# Nanobody design against a UPF0102 protein

The surface covered by this nanobody has two parts: a helical face bearing aromatic, polar and charged side chains, and a neighboring strand whose backbone is open to hydrogen bonding. It belongs to the UPF0102 protein COT97_00135 from Candidatus Falkowbacteria. All structures and outcomes here come from computation, not from experiment.

Target: MSNIKKKIGNWGEENAARFLINRGYAIVQKNYHSRYGEIDIICTKDDELIFVEVKTRRQGGLGSGEESVDYKKRQKIRLTIEDYLQKHETKGFPQFDVIVIELNGVKQKINHYRSVEI

Starting nanobody: QVQLQESGGGLVQAGGSLRLSCAVSGSNFRLEFMDWYRQAPGKQRELVASLFSPGRTLYADSVKGRFTITRDNAKNTVYLQMNSLKPEDTAVYYCHALIDEDGSGEEFYFYWGQGTQVTVSS

Structure prediction before any mutation:
Amino acid sequence: MSNIKKKIGNWGEENAARFLINRGYAIVQKNYHSRYGEIDIICTKDDELIFVEVKTRRQGGLGSGEESVDYKKRQKIRLTIEDYLQKHETKGFPQFDVIVIELNGVKQKINHYRSVEI
Amino acid sequence: QVQLQESGGGLVQAGGSLRLSCAVSGSNFRLEFMDWYRQAPGKQRELVASLFSPGRTLYADSVKGRFTITRDNAKNTVYLQMNSLKPEDTAVYYCHALIDEDGSGEEFYFYWGQGTQVTVSS
């Protein structure tokens, strides 16, 4: 069970990165890890430093395209972003985005939610 | 419904050439970009070439200078011209596309083709 979801999640993250590159984003790093948590994608565009959470789910979930992240996860993300910023001297304004991948048989719907509050 | 159909695979001697096609069919869709991937037996699927909007290309190091990706917008078809083929290029080649399925700019989907076999003999 978990191996199948893990494989699907890996393609979701790759597709999210491909989507961002096509939209003019430059990927800085994927799968950034800290002792507090992890960030799926770190990228830049237009002097912004963007931290992206990729959510993968099956079609039929509540609220297709839901961009929200639960409170506990948001705290881990905030700490991980702060960890990144402390270790890397950046001048862009940090922004948190969510990409939702919905699995629908042979295709994957992708939605990008910009500037999600954390 | 959108469909991706690869063609142009086959058996070729080393040093030869093949041209793969990926045709996208459907109604009122817009093709945003396309990738070619390949998968050799026992290996993970790997990126070969990309054609992004607005026409920017990217190639894996192993194929640079030998492969060329192009797009015919009138036919909604993307081609992979493969020259100077090597036995190491033997794989199933897949197209992978980002599609604006109804042309609205609001709903985007990734699709995989079924794959086409390329076999390069020495």
């Amino acid at each position: 069970m978990s191996n199948i979801k893990k494989k699907i999640g890996n393609w979701g993250e790759e597709n999210a990165a491909r989507f961002l590159i096509n939209r003019g984003y430059a990927i800085v790093q994927k799968n950034y890890h800290s002792r507090y948590g992890e960030i799926d994608i770190i990228c830049t565009k237009d002097d912004e430093l963007i931290f992206v959470e990729v959510k993968t789910r099956r079609q039929g979930g509540l609220g297709s395209g839901e961009e929200s992240v639960d409170y506990k996860k948001r705290q881990k993300i905030r700490l991980t972003i702060e960890d990144y910023l402390q270790k890397h001297e950046t001048k862009g304004f940090p922004q948190f985005d969510v990409i939702v991948i919905e699995l629908n048989g042979v295709k994957q719907k992708i939605n990008h939610y910009r500037s999600v509050e954390i | 419904q959108v469909q991706l159909q690869e063609s142009g695979g086959g058996l070729v001697q080393a040093g030869g050439s093949l041209r793969l096609s990926c045709a996208v069919s459907g109604s009122n869709f817009r093709l945003e970009f396309m990738d070619w991937y390949r998968q050799a037996p026992g290996k993970q699927r790997e990126l070969v070439a990309s054609l992004f909007s607005p026409g920017r290309t990217l190639y894996a190091d192993s194929v640079k200078g030998r492969f060329t990706i192009t797009r015919d917008n009138a036919k909604n078809t993307v081609y992979l011209q493969m020259n100077s083929l090597k036995p190491e290029d033997t794989a199933v080649y897949y197209c992978h596309a980002l599609i604006d399925e109804d042309g609205s700019g609001e709903e985007f989907y990734f699709y995989w083709g079924q794959g086409t076999q390329v076999t390069v003999s020495s």

Numbering runs sequentially along each chain, without an antibody scheme. In the starting model, the binder's CDR1 and CDR2 loops meet the helix around target Arg18 and Asn22, while CDR3 lies along the strand from target Lys107 to Ile110. Every change is made in the binder, and each variant is built on, and compared with, the best design so far.

## E106P and Y109N

Problem: What happens when CDR3 takes E106P and Y109N?

Solution: Predicted affinity falls sharply, and the variant cannot be placed reliably on the target. Binder Glu106 has no stable contact to lose, but Tyr109 lies across target Lys107, Gln108 and Lys109. Asparagine may be too short to cover these long side chains, or proline may constrain the loop unfavorably.

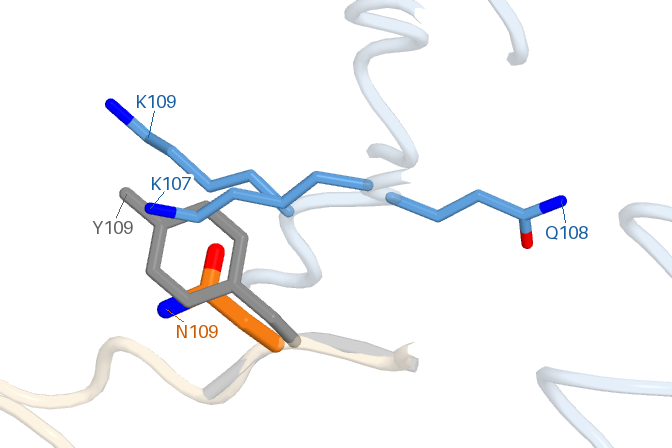
Y109N beside target Lys107, Gln108 and Lys109, with the old side chain gray, the new one orange and the target's residues blue. Here and below, any dashes link polar atoms that lie close in one sampled model; the text counts only contacts that most of the models share.

## S50D, F52N and F110Q

Problem: How does the design respond to S50D and F52N in CDR2, with F110Q in CDR3?

Solution: It ranks far worse, with no dependable model of the complex. Originally, binder Ser50 hydrogen-bonds to target Arg18, Phe52 covers target Arg18, Ile21 and Asn22, and Phe110 bridges helix and strand. Aspartate might complement the arginine, but replacing both rings with amides probably sacrifices too much nonpolar surface.

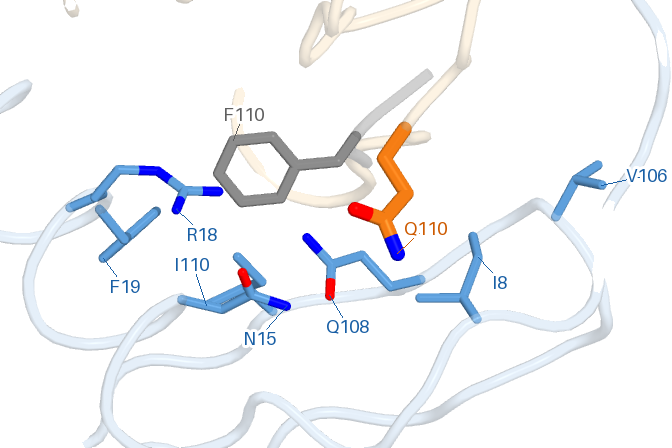
F110Q among target Asn15, Arg18, Phe19, Gln108 and Ile110.

## D35S and L98F

Problem: What follows from D35S in CDR1 and L98F in CDR3?

Solution: The calculation strongly disfavors the pair. Binder Phe98 keeps leucine's contact with target Phe19 and also reaches target Ile110. However, Ser35 only grazes target Arg18, where aspartate made a salt bridge, and binder Arg56 and His96 lose hydrogen bonds. The missing charge is a plausible cause, though the larger ring may contribute.

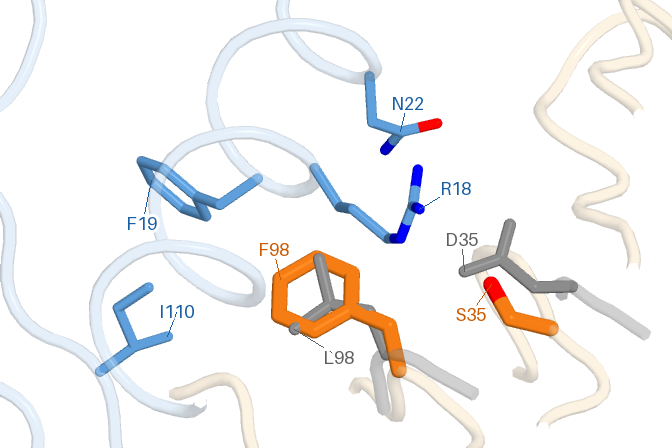
L98F and D35S with target Arg18, Phe19, Asn22 and Ile110.

## D35I and L98S

Problem: Suppose the same positions take D35I and L98S instead?

Solution: Predicted affinity decreases greatly, and no clear binding arrangement emerges. Binder Ile35 cannot pair with the charge of target Arg18, and Ser98 offers little greasy surface to target Phe19. Each site receives chemistry that seems better suited to the other.

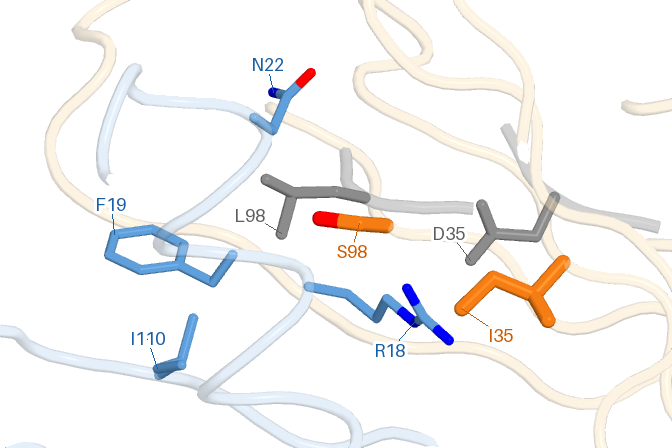
L98S and D35I near target Arg18, Phe19, Asn22 and Ile110.

## F33V and F110S

Problem: What is the effect of F33V in CDR1 together with F110S?

Solution: This variant ranks much worse, and its placement is uncertain. Binder Phe33 rests against target Arg18 and Asn22, while Phe110 touches target Asn15, Arg18, Phe19 and Ile110. Shrinking both probably leaves gaps in the middle of the interface.

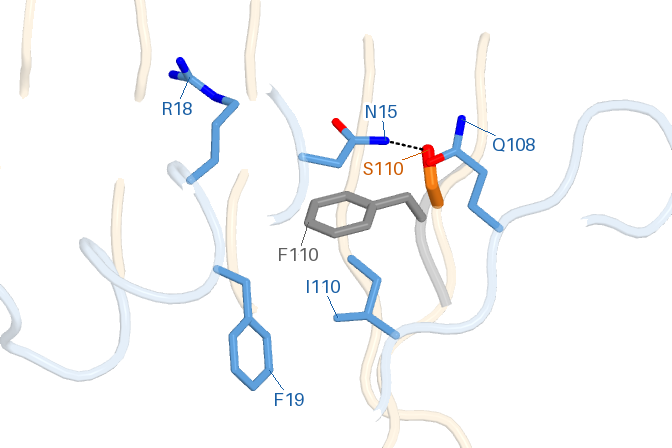
F110S with target Asn15, Arg18, Phe19, Gln108 and Ile110.

## P54N and Y111F

Problem: How do P54N in CDR2 and Y111F in CDR3 fare?

Solution: Predicted affinity rises, and both changes are carried forward. Binder position 54 has no persistent contact before or after, and Phe111 lies against target Lys107 as tyrosine did. The differences appear in the binder's framework: Tyr37 leaves target Trp11 and hydrogen-bonds to target Asn15 and Arg18, while Gln44 meets target Lys7. The nanobody may sit a little differently, but the local contacts do not explain why.

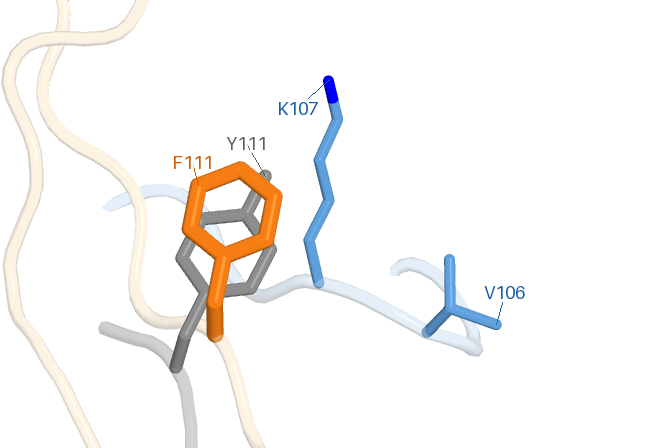
Y111F next to target Val106 and Lys107.

## S50L and L98I

Problem: Where do S50L and L98I take the design?

Solution: The variant is heavily disfavored by the calculation, which finds no convincing fit. Binder Ser50 now only brushes target Arg18, so leucine could crowd that arginine. Isoleucine at binder position 98 branches nearer the backbone than leucine and may meet target Phe19 less well.

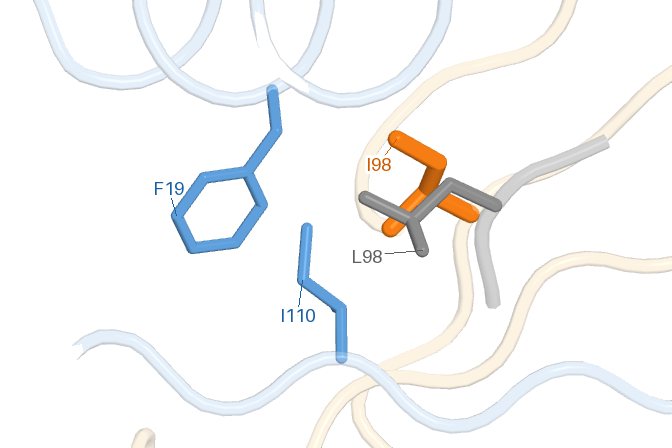
L98I beside target Phe19 and Ile110.

## R56W, F108Y and F111I

Problem: What comes of R56W in CDR2 with F108Y and F111I in CDR3?

Solution: Predicted affinity falls steeply. Binder Tyr108 keeps the backbone bond to target Ile110, touches target Phe19 and hydrogen-bonds to target Arg23. But Trp56 gives up arginine's faint contact with target Ile21, and Ile111 loses the contact with target Lys107. Binder Phe110 also parts from target Trp11. These losses may outweigh the new hydrogen bond.

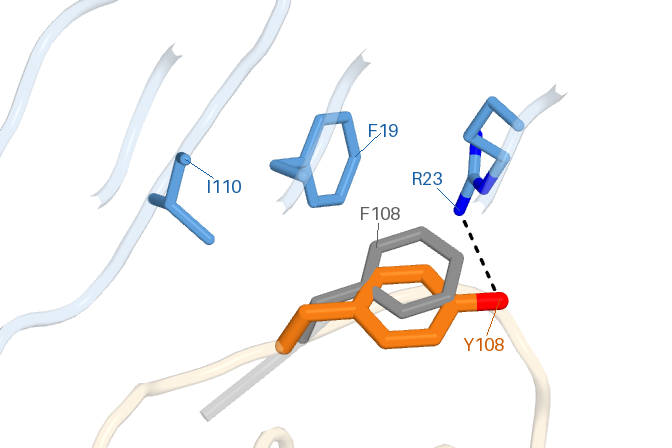
F108Y with target Phe19, Arg23 and Ile110.

## F52M and Y109L

Problem: How does the calculation treat F52M combined with Y109L?

Solution: The pair ranks far worse. Binder Met52 still covers target Arg18, Ile21 and Asn22, but Leu109 touches target Val106 and Lys107, where tyrosine spanned Lys107 and Lys109. The whole nanobody shifts, trading some hydrogen bonds for others. A flat ring at binder position 109 may help hold CDR3 in place.

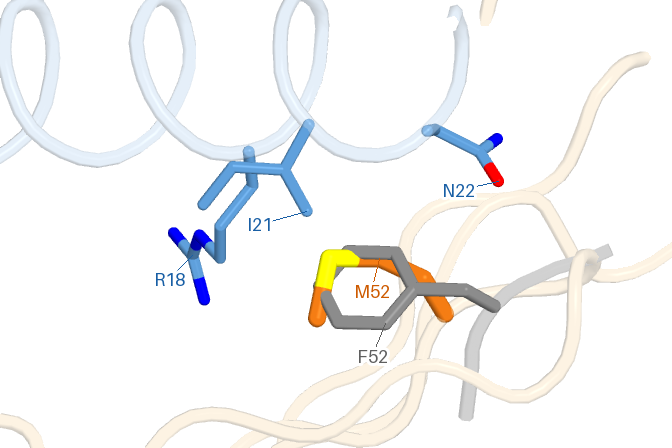
F52M beside target Arg18, Ile21 and Asn22.

## F108G and F111Y

Problem: What if F108G accompanies F111Y, which restores the original tyrosine?

Solution: Predicted affinity decreases. Binder Gly108 retains the backbone bond to target Ile110, and Tyr111 adds a hydrogen bond to its contact with target Lys107. The contacts give no clear reason for the decline, although glycine's flexibility could make the strand pairing costlier.

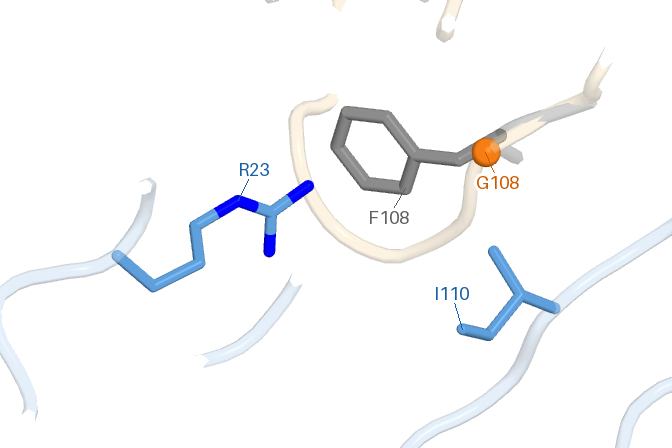
F108G near target Arg23 and Ile110.

## F33W, F52I and F110M

Problem: What results from exchanging phenylalanines through F33W, F52I and F110M?

Solution: The ranking is much worse, and the complex has no well-defined geometry. Binder Phe33 and Phe52 flank target Arg18 and Asn22, while Phe110 now fits against target Trp11, Asn15, Gln108 and Ile110. All the replacements are hydrophobic, which suggests that shape matters at one or more of these sites.

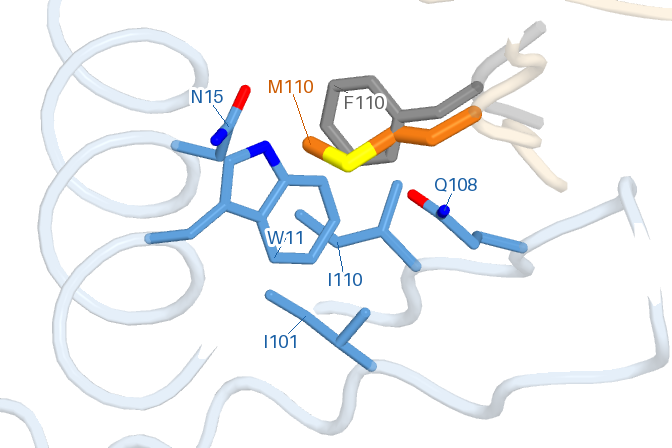
F110M among target Trp11, Asn15, Ile101, Gln108 and Ile110.

## F52L, L58F and F108I

Problem: What do F52L and L58F in CDR2 do alongside F108I?

Solution: The calculation favors this variant, which becomes the best design so far. Binder Leu52 keeps target Ile21 and Asn22 but releases Arg18. Binder Phe58 reaches target Ile21, which leucine did not, and Arg56 settles there too. Binder Ile108 adds side-chain contact to its backbone bond with target Ile110. Better burial of these target isoleucines is a likely explanation, though no single change can be credited.

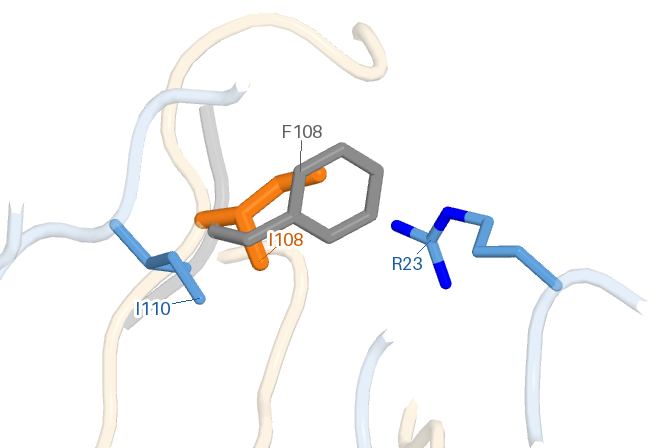
F108I with target Arg23 and Ile110.

## F58W and F110L

Problem: What happens with F58W and F110L?

Solution: Predicted affinity decreases markedly. Binder Trp58 loses phenylalanine's contact with target Ile21, as does nearby Arg56. Binder Leu110 keeps the backbone bond to target Gln108 but no longer rests against that residue. The larger ring may not fit, and leucine may fill its site less completely.

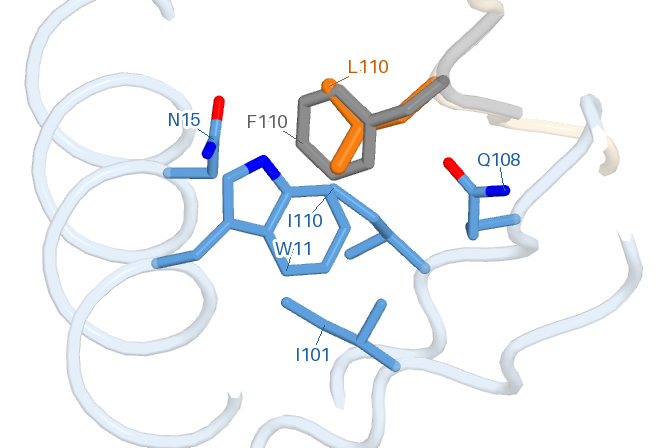
F110L among target Trp11, Asn15, Ile101, Gln108 and Ile110.

## L98I, E101W and E106Q

Problem: How does CDR3 respond to L98I, E101W and E106Q?

Solution: The variant ranks far worse and gives no trustworthy complex. Tryptophan removes binder Glu101's salt bridge to target Lys107, and glutamine removes a negative charge near target Lys109. Weaker attraction to these lysines could be responsible, as could Ile98's fit against target Phe19.

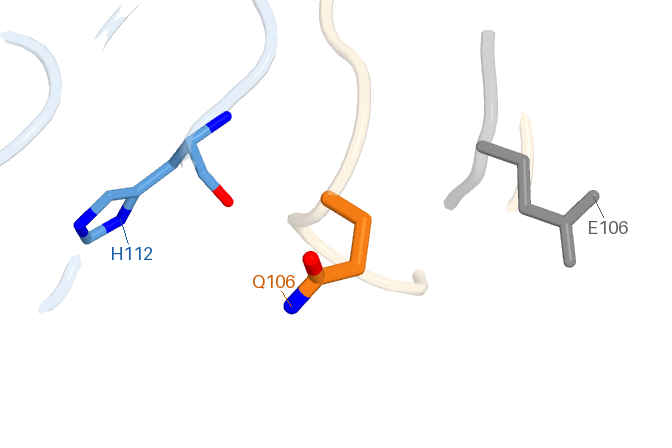
E106Q near target His112, with the variant laid onto the earlier design's pose.

## D35N and F110Y

Problem: What about the close substitutions D35N and F110Y?

Solution: They are strongly disfavored by the calculation. Binder Asn35 loses the salt bridge and only skims target Arg18. Binder Tyr110 hydrogen-bonds to the backbone of target Asn15 but loses contact with target Trp11 and Ile110. Apparently a similar outline is not enough when a charge is removed or a hydroxyl enters a snug site.

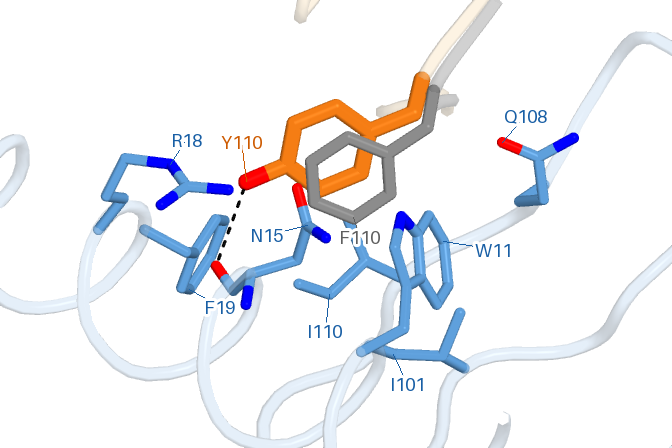
F110Y with target Trp11, Asn15, Arg18, Phe19, Gln108 and Ile110.

## L31I and D102N

Problem: What is the effect of L31I in CDR1 and D102N in CDR3?

Solution: Predicted affinity increases, so both changes are kept. Neither position has a lasting target contact before or after. Nearby, the backbone of binder Glu32 bonds to target Asn22, and binder Phe33 moves from that residue toward target Asn15 and Phe19. The benefit may be indirect, through loop shape.

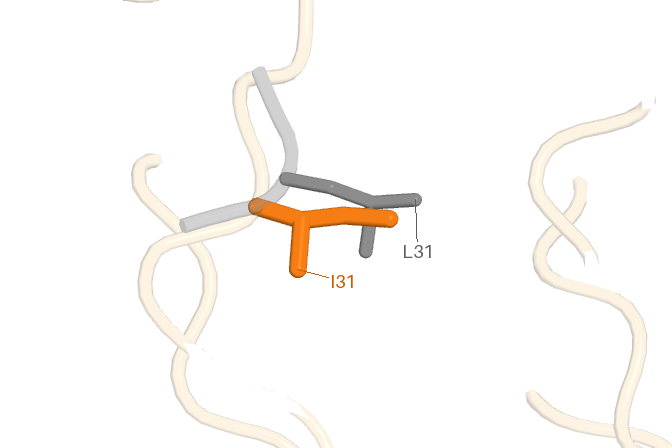
L31I, with no target residue close enough to be drawn.

## F33D and R56W

Problem: How does the design fare with F33D and R56W?

Solution: Predicted affinity falls a long way, leaving no reliable placement. Binder Phe33 covers target Asn15, Arg18 and Phe19, and Arg56 leans on target Ile21. Aspartate could attract the arginine but cannot replace the ring's broad surface, and tryptophan may again fit poorly at position 56.

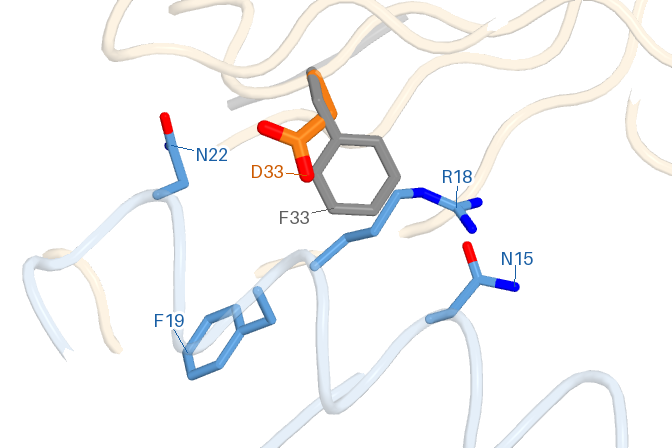
F33D near target Asn15, Arg18, Phe19 and Asn22, with the variant laid onto the earlier design's pose.

## What this target wants from a binder

The best design overall carries L31I, F52L, P54N, L58F, D102N, F108I and Y111F. It ranks far better than the start, and its interface is predicted with confidence.

Final nanobody: QVQLQESGGGLVQAGGSLRLSCAVSGSNFRIEFMDWYRQAPGKQRELVASLLSNGRTFYADSVKGRFTITRDNAKNTVYLQMNSLKPEDTAVYYCHALIDENGSGEEIYFFWGQGTQVTVSS

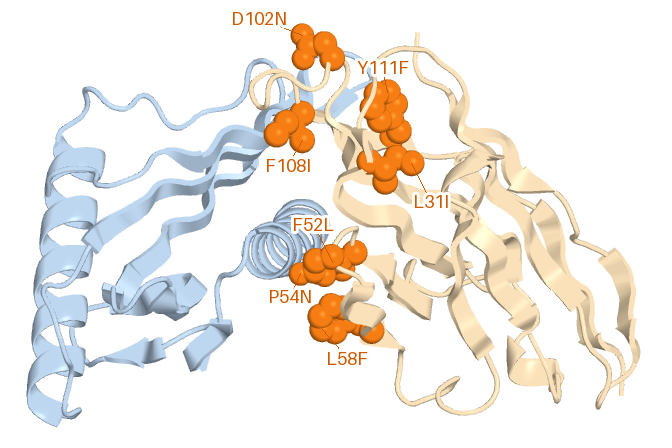
The final complex, with the target pale blue, the binder pale orange and the side chains that differ from the start as orange spheres.

Because changes always came in groups, preferences at single positions are inferences. On the helix, the predictions favor binder Asp35 opposite target Arg18, supported by hydrogen bonds from the small Ser50 and from Tyr37. Around them they favor nonpolar cover: binder Phe33 and Leu98 against target Phe19, and binder Leu52 and Phe58 against target Ile21.

Along the strand, they favor backbone pairing through binder Ile108 and Phe110, whose ring also reaches the helix at target Trp11 and Asn15. Target Lys107 and Lys109 suit binder rings at 109 and 111 and glutamates at 101 and 107.

The predictions argue against neutralizing binder Asp35, replacing Phe33, Leu98, Tyr109 or Phe110, and placing tryptophan at 56 or 58. An added hydrogen bond does not appear to compensate when a salt bridge or close nonpolar fit is lost.